Design review of an antibody Fv against ribosomal protein uL23

The target was large ribosomal subunit protein uL23 from Candidatus Moranbacteria: MASENNLIAYKTIVEPWITEAATEMAALNKYVFKVFNEADKNQIKRAVEELYKVKAISVRTINVPGKKRARGKIVGRKAGYKKAIVTLKEGDSIDIFGNK

The starting antibody Fv was: VH: EVQLQESGPSLVKPSQTLSLTCSVTGDSVSDGRWSWIRKFPGNKLEYMGYIAFDGSTLYHPSLKSRISITRDTSKNQYYLQLNSVTTEDTATYYCASGNLSVWGAGTTVTVSS VL: DIVLTQSPATLSVTPGDSVSLSCRASQSIYSYLHWYQQKSHESPRLLIKYAKVLNSGIPSRFSGSGSGTDFTLSINSVETEDFGMYFCQQQFSGTYTFGGGTKLEIK

This is the structural model for those sequences.
Amino acid sequence: MASENNLIAYKTIVEPWITEAATEMAALNKYVFKVFNEADKNQIKRAVEELYKVKAISVRTINVPGKKRARGKIVGRKAGYKKAIVTLKEGDSIDIFGNK
Amino acid sequence: EVQLQESGPSLVKPSQTLSLTCSVTGDSVSDGRWSWIRKFPGNKLEYMGYIAFDGSTLYHPSLKSRISITRDTSKNQYYLQLNSVTTEDTATYYCASGNLSVWGAGTTVTVSS
Amino acid sequence: DIVLTQSPATLSVTPGDSVSLSCRASQSIYSYLHWYQQKSHESPRLLIKYAKVLNSGIPSRFSGSGSGTDFTLSINSVETEDFGMYFCQQQFSGTYTFGGGTKLEIK
């Protein structure tokens, strides 16, 4: 049964950003997540700490705007999304697939 | 500067509980994760588990039935208990920071009758 | 579990030689791979983070490369202080695993 903190985390973090480029940031103790647009820095900080059992010292967010689409009969759209860059306390790290 | 130091008995009899202490200076066991690792004869390393800032733990699946990691935040220490030991638990035991960047000096524990 | 296979098990060299140590993962771990050195009677020392980033205070003769499943630790012009055990470790899964080690010894 999920705790209230776990429920808040599920409403905040969409998914970890797992790419080779994101791994370069991990060397700086920074981890990247896709988050819901409504999430603020404090919610993201608490969500990461609860989900991964680590201490976060700062959060930076980046809003990536959606892309415009051609007019006419072509319906093409790219929704924007929000990224979070979370810096961890020295001595902590996130094991992306270690939820055990 | 963060430093970790293991302490505990160097000899434990089979079927008993191995109990070790890690003393931390330069950082707080109330922050982040704190790990236990062991190295067997023959140079095989095994990650045993961690205790996190909120007291939650993660254990290696093969140890889950007999391992316990606890802490005392007032002493800035965390502990390893390993129940029902056998000679195959003979190893050098290390405490380390959660990301394994800082290690204690290690303590060798022999399990024999 | 993610298995890390290190080769060779032992590498005998003369100081001044350049060497490469291999670590192969049983599945892609991207670049979540670290390298440690352990000399006799010492604790492990972190050398390389995330496959290729030199840890603070580590001599530049050490370097790392690779991603995915194949990783290499290189030592350019081995010095006498470099002899000992070398281990790779993955951070991709919360049940971290280590390679079996490579012993670097004097010829």

In the starting model, the site centred on the target's C-terminal loop, from Lys89 to Lys100. The heavy chain met the beginning of that loop and a patch around target Lys53. The light chain covered target Ser93 to Phe97 and reached target Ile18, Tyr31 and the helix carrying Thr23 and Ala27. Numbering is sequential along each chain and follows no antibody scheme. All structures and binding outcomes here were computed, and none was measured.

With heavy Phe53Tyr, the binder was predicted to hold the target about as before. In CDR-H2, the phenylalanine lay against target Glu49, Lys53 and Val54. Tyrosine kept those contacts, reached target Lys55 and hydrogen-bonded to the Glu49 backbone, while heavy Leu58 lost touch with target Lys100. The shared aromatic ring probably did the useful work. The starting design remained the parent.

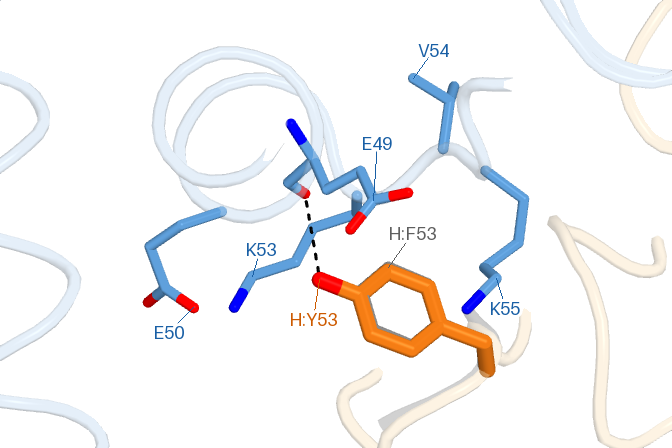
Heavy Phe53Tyr beside target Glu49, Lys53, Val54 and Lys55, with the old side chain gray, the new one orange and target residues blue. In every panel, a dashed line is a polar contact in that particular model; the text counts only contacts that most of the models share.

The light Tyr96Arg substitution seemed to help predicted binding. This CDR-L3 tyrosine had hydrogen-bonded to target Ser93 and rested against Asp95. Arginine preserved the hydrogen bond and formed a salt bridge with the aspartate, suggesting that a positive charge suited this acidic spot better than a neutral ring. Light Gln91 also gained packing against target Ile94. This mutant became the parent.

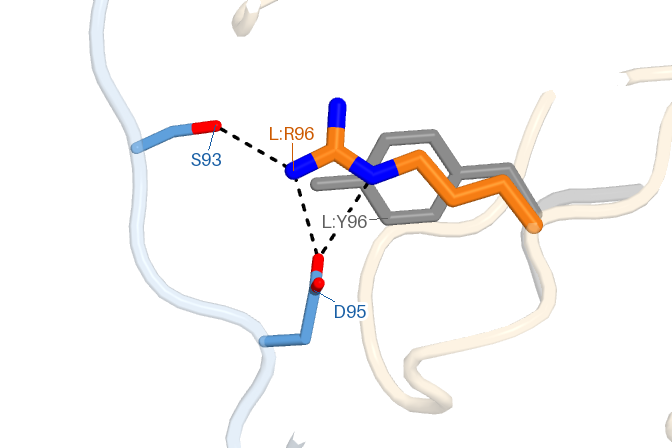
Light Tyr96Arg beside target Ser93 and Asp95.

When heavy Arg33Lys was applied, computed binding went down. The CDR-H1 arginine spanned both parts of the site, lying against target Lys53 and Val54 while pairing with Asp95. Lysine kept the salt bridge and bonded to the backbone of target Tyr52 and Ser93, but the Val54 contact and a main-chain hydrogen bond to target Asp92 disappeared. Heavy Phe53 also lost some packing. Charge alone was apparently not enough.

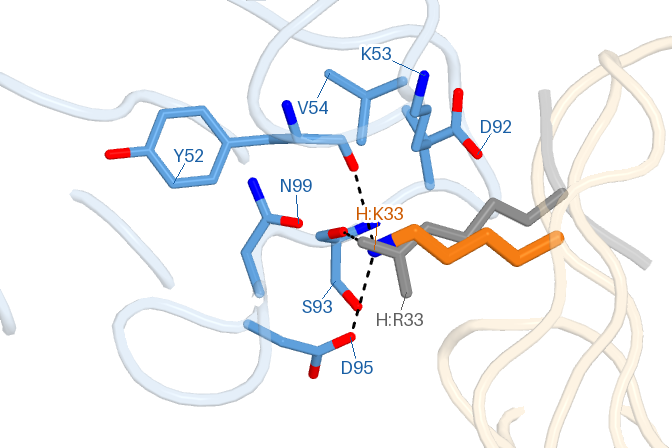
Heavy Arg33Lys among target Tyr52, Lys53, Val54, Asp92, Ser93 and Asp95.

Heavy Arg33Ile greatly weakened predicted binding. The mutant could not be placed reliably on the target, so its contacts were unknown. A short, branched hydrocarbon presumably could replace neither the reach of arginine nor its pairing with target Asp95. Arginine stayed.

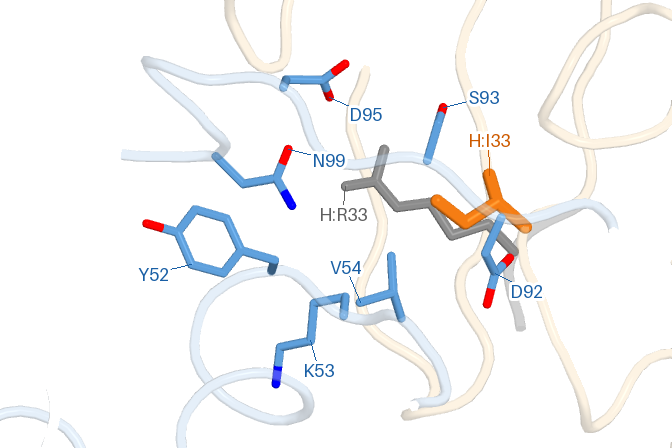
Heavy Arg33Ile laid onto the parent's pose, near target Lys53, Val54, Asp92 and Asp95.

With light Tyr30Asn, the binder was expected to bind less avidly. The CDR-L1 tyrosine leaned on target Ile18, which the smaller, polar asparagine only grazed. Light Gln91 and Phe92 also lost contacts with target Ile94 and Ile96, respectively. The ring probably covered a hydrophobic spot and helped seat the neighbouring loop, and it was retained.

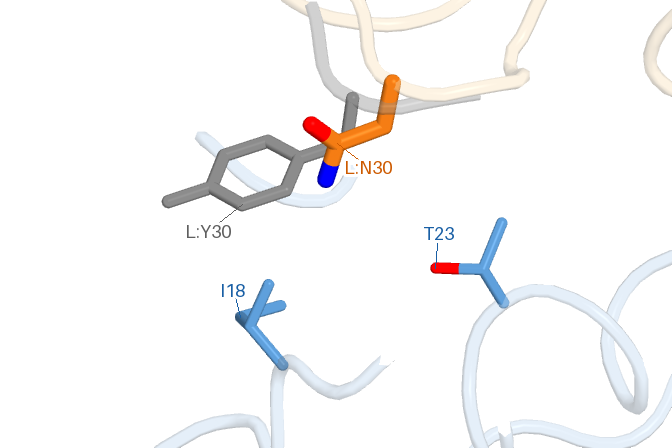
Light Tyr30Asn beside target Ile18 and Thr23.

The heavy Asn99Gln substitution appeared to hurt modelled binding severely. In CDR-H3, asparagine fitted against target Gly91, Asp92 and Ser93, with a hydrogen bond between its backbone and that of Gly91. Glutamine yielded no trustworthy complex and was dropped. Since the amide group was unchanged, the extra methylene may have been too much for this close fit.

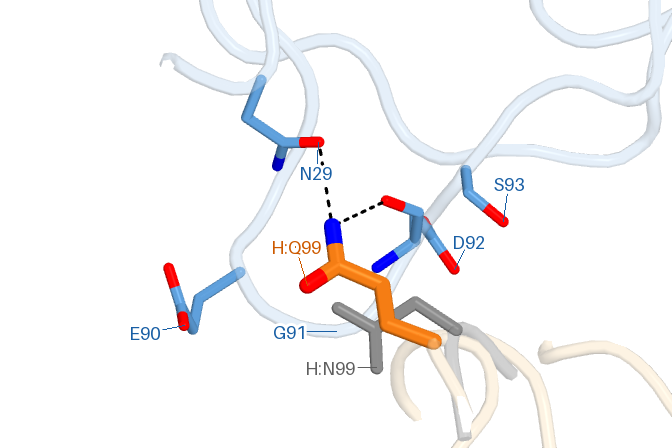
Heavy Asn99Gln beside target Glu90 to Ser93.

Once light Ser31Pro was introduced, predicted binding fell. The CDR-L1 serine only brushed target Glu20 and Thr23. Proline pressed against Thr23, but light Tyr32 lost its own contact there, and light Phe92 lost a backbone hydrogen bond to target Ile96. Proline restricts the backbone and may have shifted its neighbours, so the new contact came at a cost. Serine stayed.

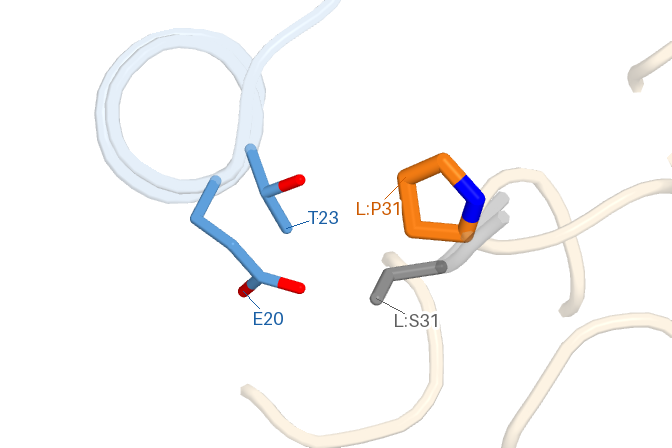
Light Ser31Pro beside target Glu20 and Thr23.

Heavy Leu58Ala left computed binding essentially unchanged. The CDR-H2 leucine rested on target Asn99, which alanine scarcely reached, and a salt bridge appeared elsewhere between light Lys52 and target Glu24. Either the leucine contributed little or the new pair offset its loss. The parent was kept.

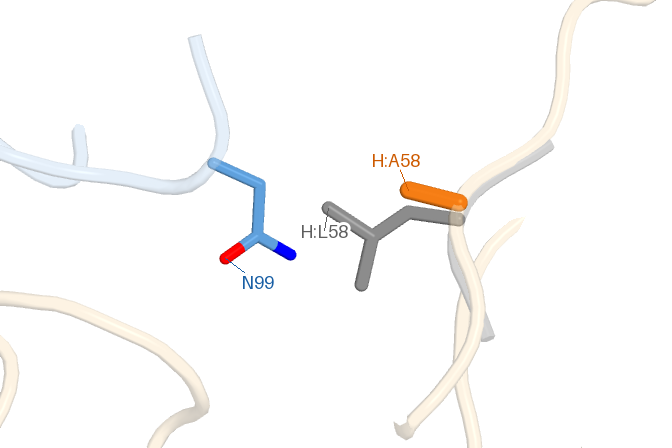
Heavy Leu58Ala beside target Asn99.

With light Gln91His, the binder was predicted to hold the target less tightly. The CDR-L3 glutamine hydrogen-bonded to target Tyr31 and the Ile94 backbone. Histidine bonded to target Ser93 and Asp95 instead, and heavy Phe53 lost contact with target Lys55. The rigid ring may have fitted poorly despite finding polar partners, and it was not adopted.

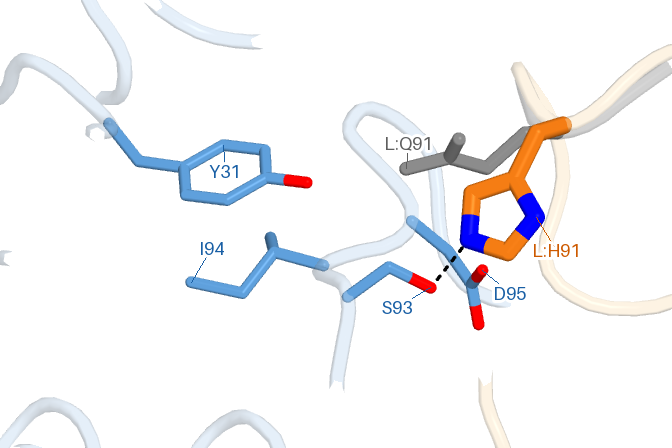
Light Gln91His among target Tyr31, Ser93, Ile94 and Asp95.

The heavy Asn99His substitution seemed to do great harm to predicted binding. No dependable arrangement emerged to compare with the asparagine's close fit along target Gly91 to Ser93. As with glutamine, the likely difficulty was a side chain too large for the space.

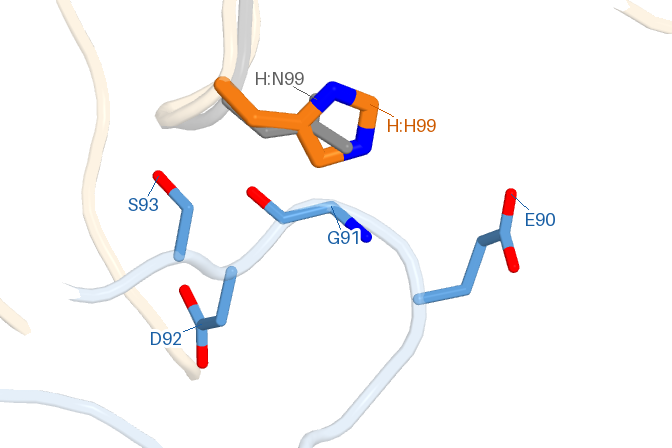
Heavy Asn99His beside target Glu90 to Ser93.

When heavy Ser56Ile was applied, modelled binding declined. The CDR-H2 serine hardly met target Lys53, whereas isoleucine packed against it, as heavy Asp54 now did too. However, heavy Phe53 came away from target Val54 and Lys55. The added bulk may have displaced a more useful contact, and serine was retained.

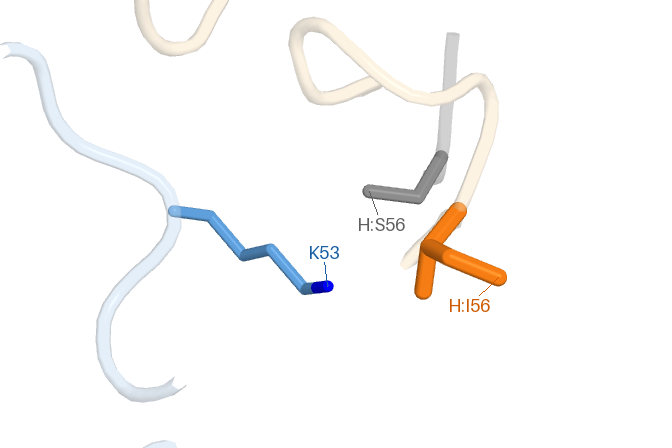
Heavy Ser56Ile beside target Lys53.

Light Arg96Trp weakened predicted binding. Tryptophan touched and hydrogen-bonded to target Asp95, but gave up the arginine's salt bridge there and its bond to target Ser93. Heavy Arg33 also lost its salt bridge to Asp95, and light-chain contacts with target Thr23 and Tyr31 were disrupted. Both aromatic residues had thus fared worse than arginine, supporting a preference for positive charge. The parent stood.

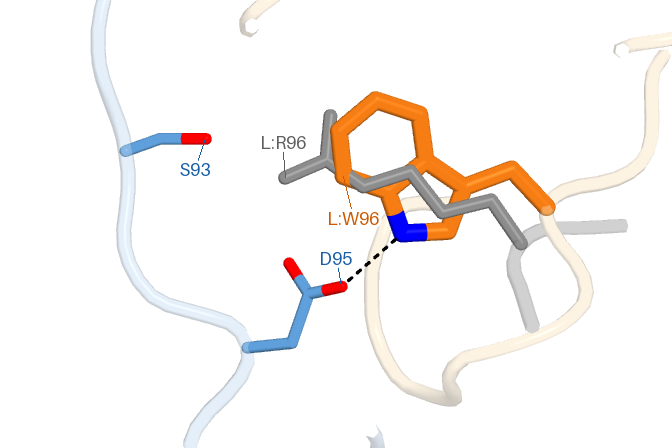
Light Arg96Trp beside target Ser93 and Asp95.

With light Gln91Asn, the binder was expected to bind more avidly. The shorter amide traded the glutamine's bonds to target Tyr31 and Ile94 for one to Asp95. Backbone pairing shifted too, as light Gly94 gained a hydrogen bond with target Phe97 and light Phe92 lost one with Ile96. Histidine had also reached Asp95, so that bond alone could not explain the gain; a smaller side chain perhaps let CDR-L3 settle better. This mutant became the parent, retaining light Arg96.

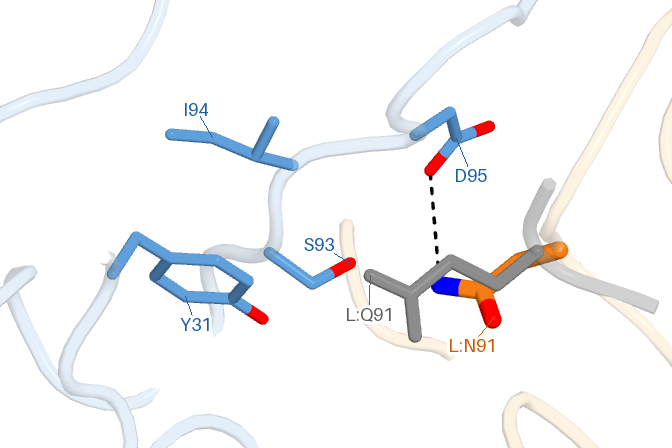
Light Gln91Asn among target Tyr31, Ser93, Ile94 and Asp95.

The heavy Asp31Phe substitution appeared to hurt computed binding. The CDR-H1 aspartate lay against target Lys89, while phenylalanine lay against target Lys55 instead. An acid probably suited the space between two lysines better than a nonpolar ring. Aspartate stayed.

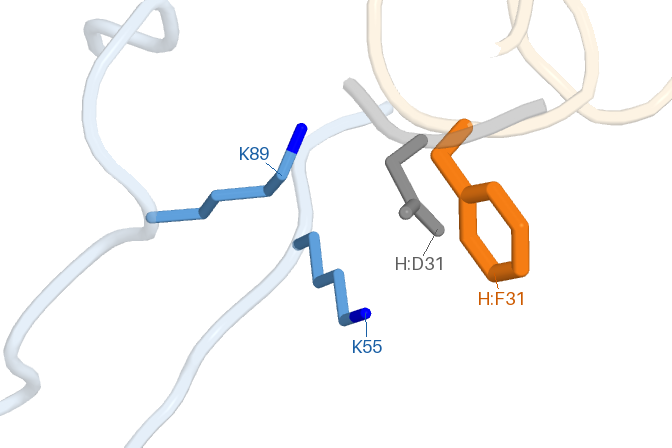
Heavy Asp31Phe beside target Lys55 and Lys89.

When heavy Asn99Asp was introduced, predicted binding stayed about level. Aspartate kept the backbone bond to target Gly91 and the fit along Gly91 to Ser93, while light Phe92 picked up target Ile18. Aspartate is nearly the same shape as asparagine, so alongside the glutamine and histidine results this suggested that size mattered more than charge. The parent kept asparagine.

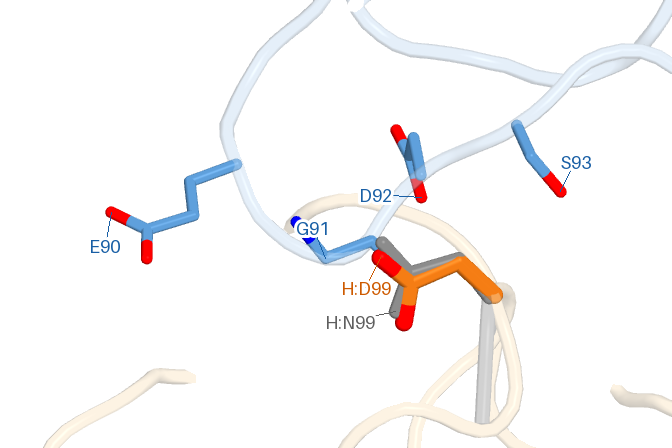
Heavy Asn99Asp beside target Glu90 to Ser93.

Heavy Ser97Trp strengthened modelled binding. The CDR-H3 serine had only skimmed target Gly91, whereas tryptophan spread over Glu90 and Gly91. Heavy Arg33 gained a hydrogen bond to the target Tyr52 backbone, although heavy Asn99 lost contact with target Ser93. Glycine leaves the main chain exposed, and the broad indole probably made use of that surface. This mutant became the parent.

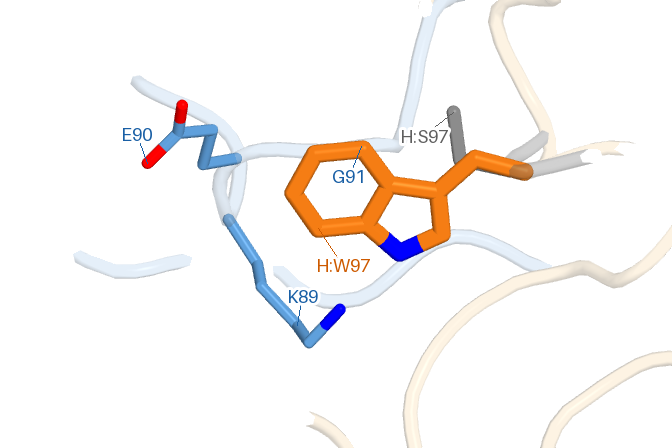
Heavy Ser97Trp beside target Lys89, Glu90 and Gly91.

With light Ser93Ala, the binder was predicted to bind much as before. The CDR-L3 serine made only glancing contact with target Phe97 and Gly98, and alanine settled against Phe97. Neither the hydroxyl nor the small new contact seemed to count for much, and the substitution was not carried forward.

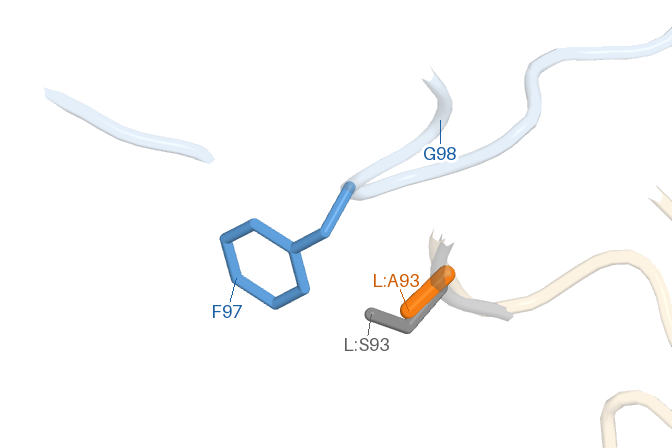
Light Ser93Ala beside target Phe97 and Gly98.

The light Thr95Gln substitution seemed to impair predicted binding. The CDR-L3 threonine sat at the fringe of target Asn99, and glutamine found no consistent partner. Heavy Arg33 lost its packing on target Val54, but the local contacts did not explain the decline. Threonine stayed.

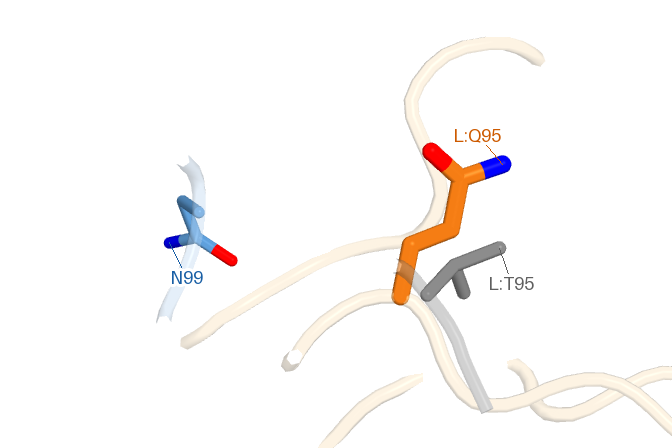
Light Thr95Gln beside target Asn99.

The best design combined light Gln91Asn/Tyr96Arg with heavy Ser97Trp. It was predicted to bind far better than the starting Fv, and its interface was modelled with confidence.

Its sequence was: VH: EVQLQESGPSLVKPSQTLSLTCSVTGDSVSDGRWSWIRKFPGNKLEYMGYIAFDGSTLYHPSLKSRISITRDTSKNQYYLQLNSVTTEDTATYYCAWGNLSVWGAGTTVTVSS VL: DIVLTQSPATLSVTPGDSVSLSCRASQSIYSYLHWYQQKSHESPRLLIKYAKVLNSGIPSRFSGSGSGTDFTLSINSVETEDFGMYFCQQNFSGTRTFGGGTKLEIK

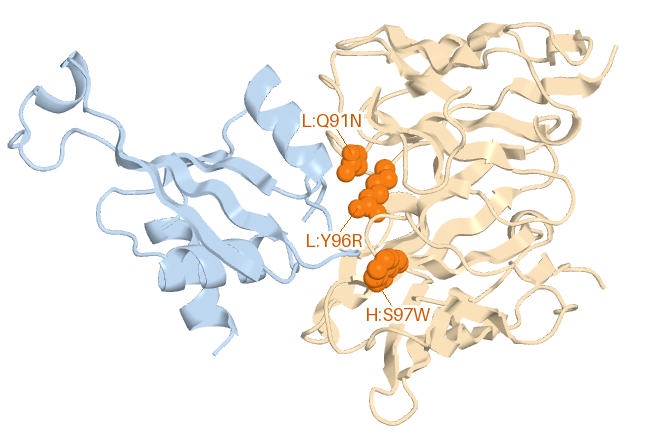
The whole final complex, with the target pale blue, the binder pale orange, and light Asn91, light Arg96 and heavy Trp97 as orange spheres.

Overall, the predictions favored a binder that followed the target's C-terminal loop closely, with arginines at heavy 33 and light 96 pairing with target Asp95. Backbone hydrogen bonds joined heavy Gly98 and Asn99 to target Gly91, and light Phe92 and Gly94 to target Phe97. The preferred side chains nearby were a broad aromatic at heavy 97, a compact asparagine or aspartate at heavy 99, and a short amide at light 91, though its bond to target Asp95 did not persist in the final model. Around that core, they favored an acid at heavy 31 between target Lys55 and Lys89, and aromatic rings at heavy 53 and light 30 against the target's Lys53 patch and Ile18, respectively. Heavy 58 and light 93 tolerated alanine.

The predictions argued most strongly against enlarging heavy 99 or putting isoleucine at heavy 33, where even lysine fell short. They also disfavored aromatics at light 96 and heavy 31, asparagine at light 30, proline at light 31, histidine at light 91, glutamine at light 95 and isoleucine at heavy 56. New packing appeared to help only when it filled open space without costing the neighbouring aromatic residues their contacts.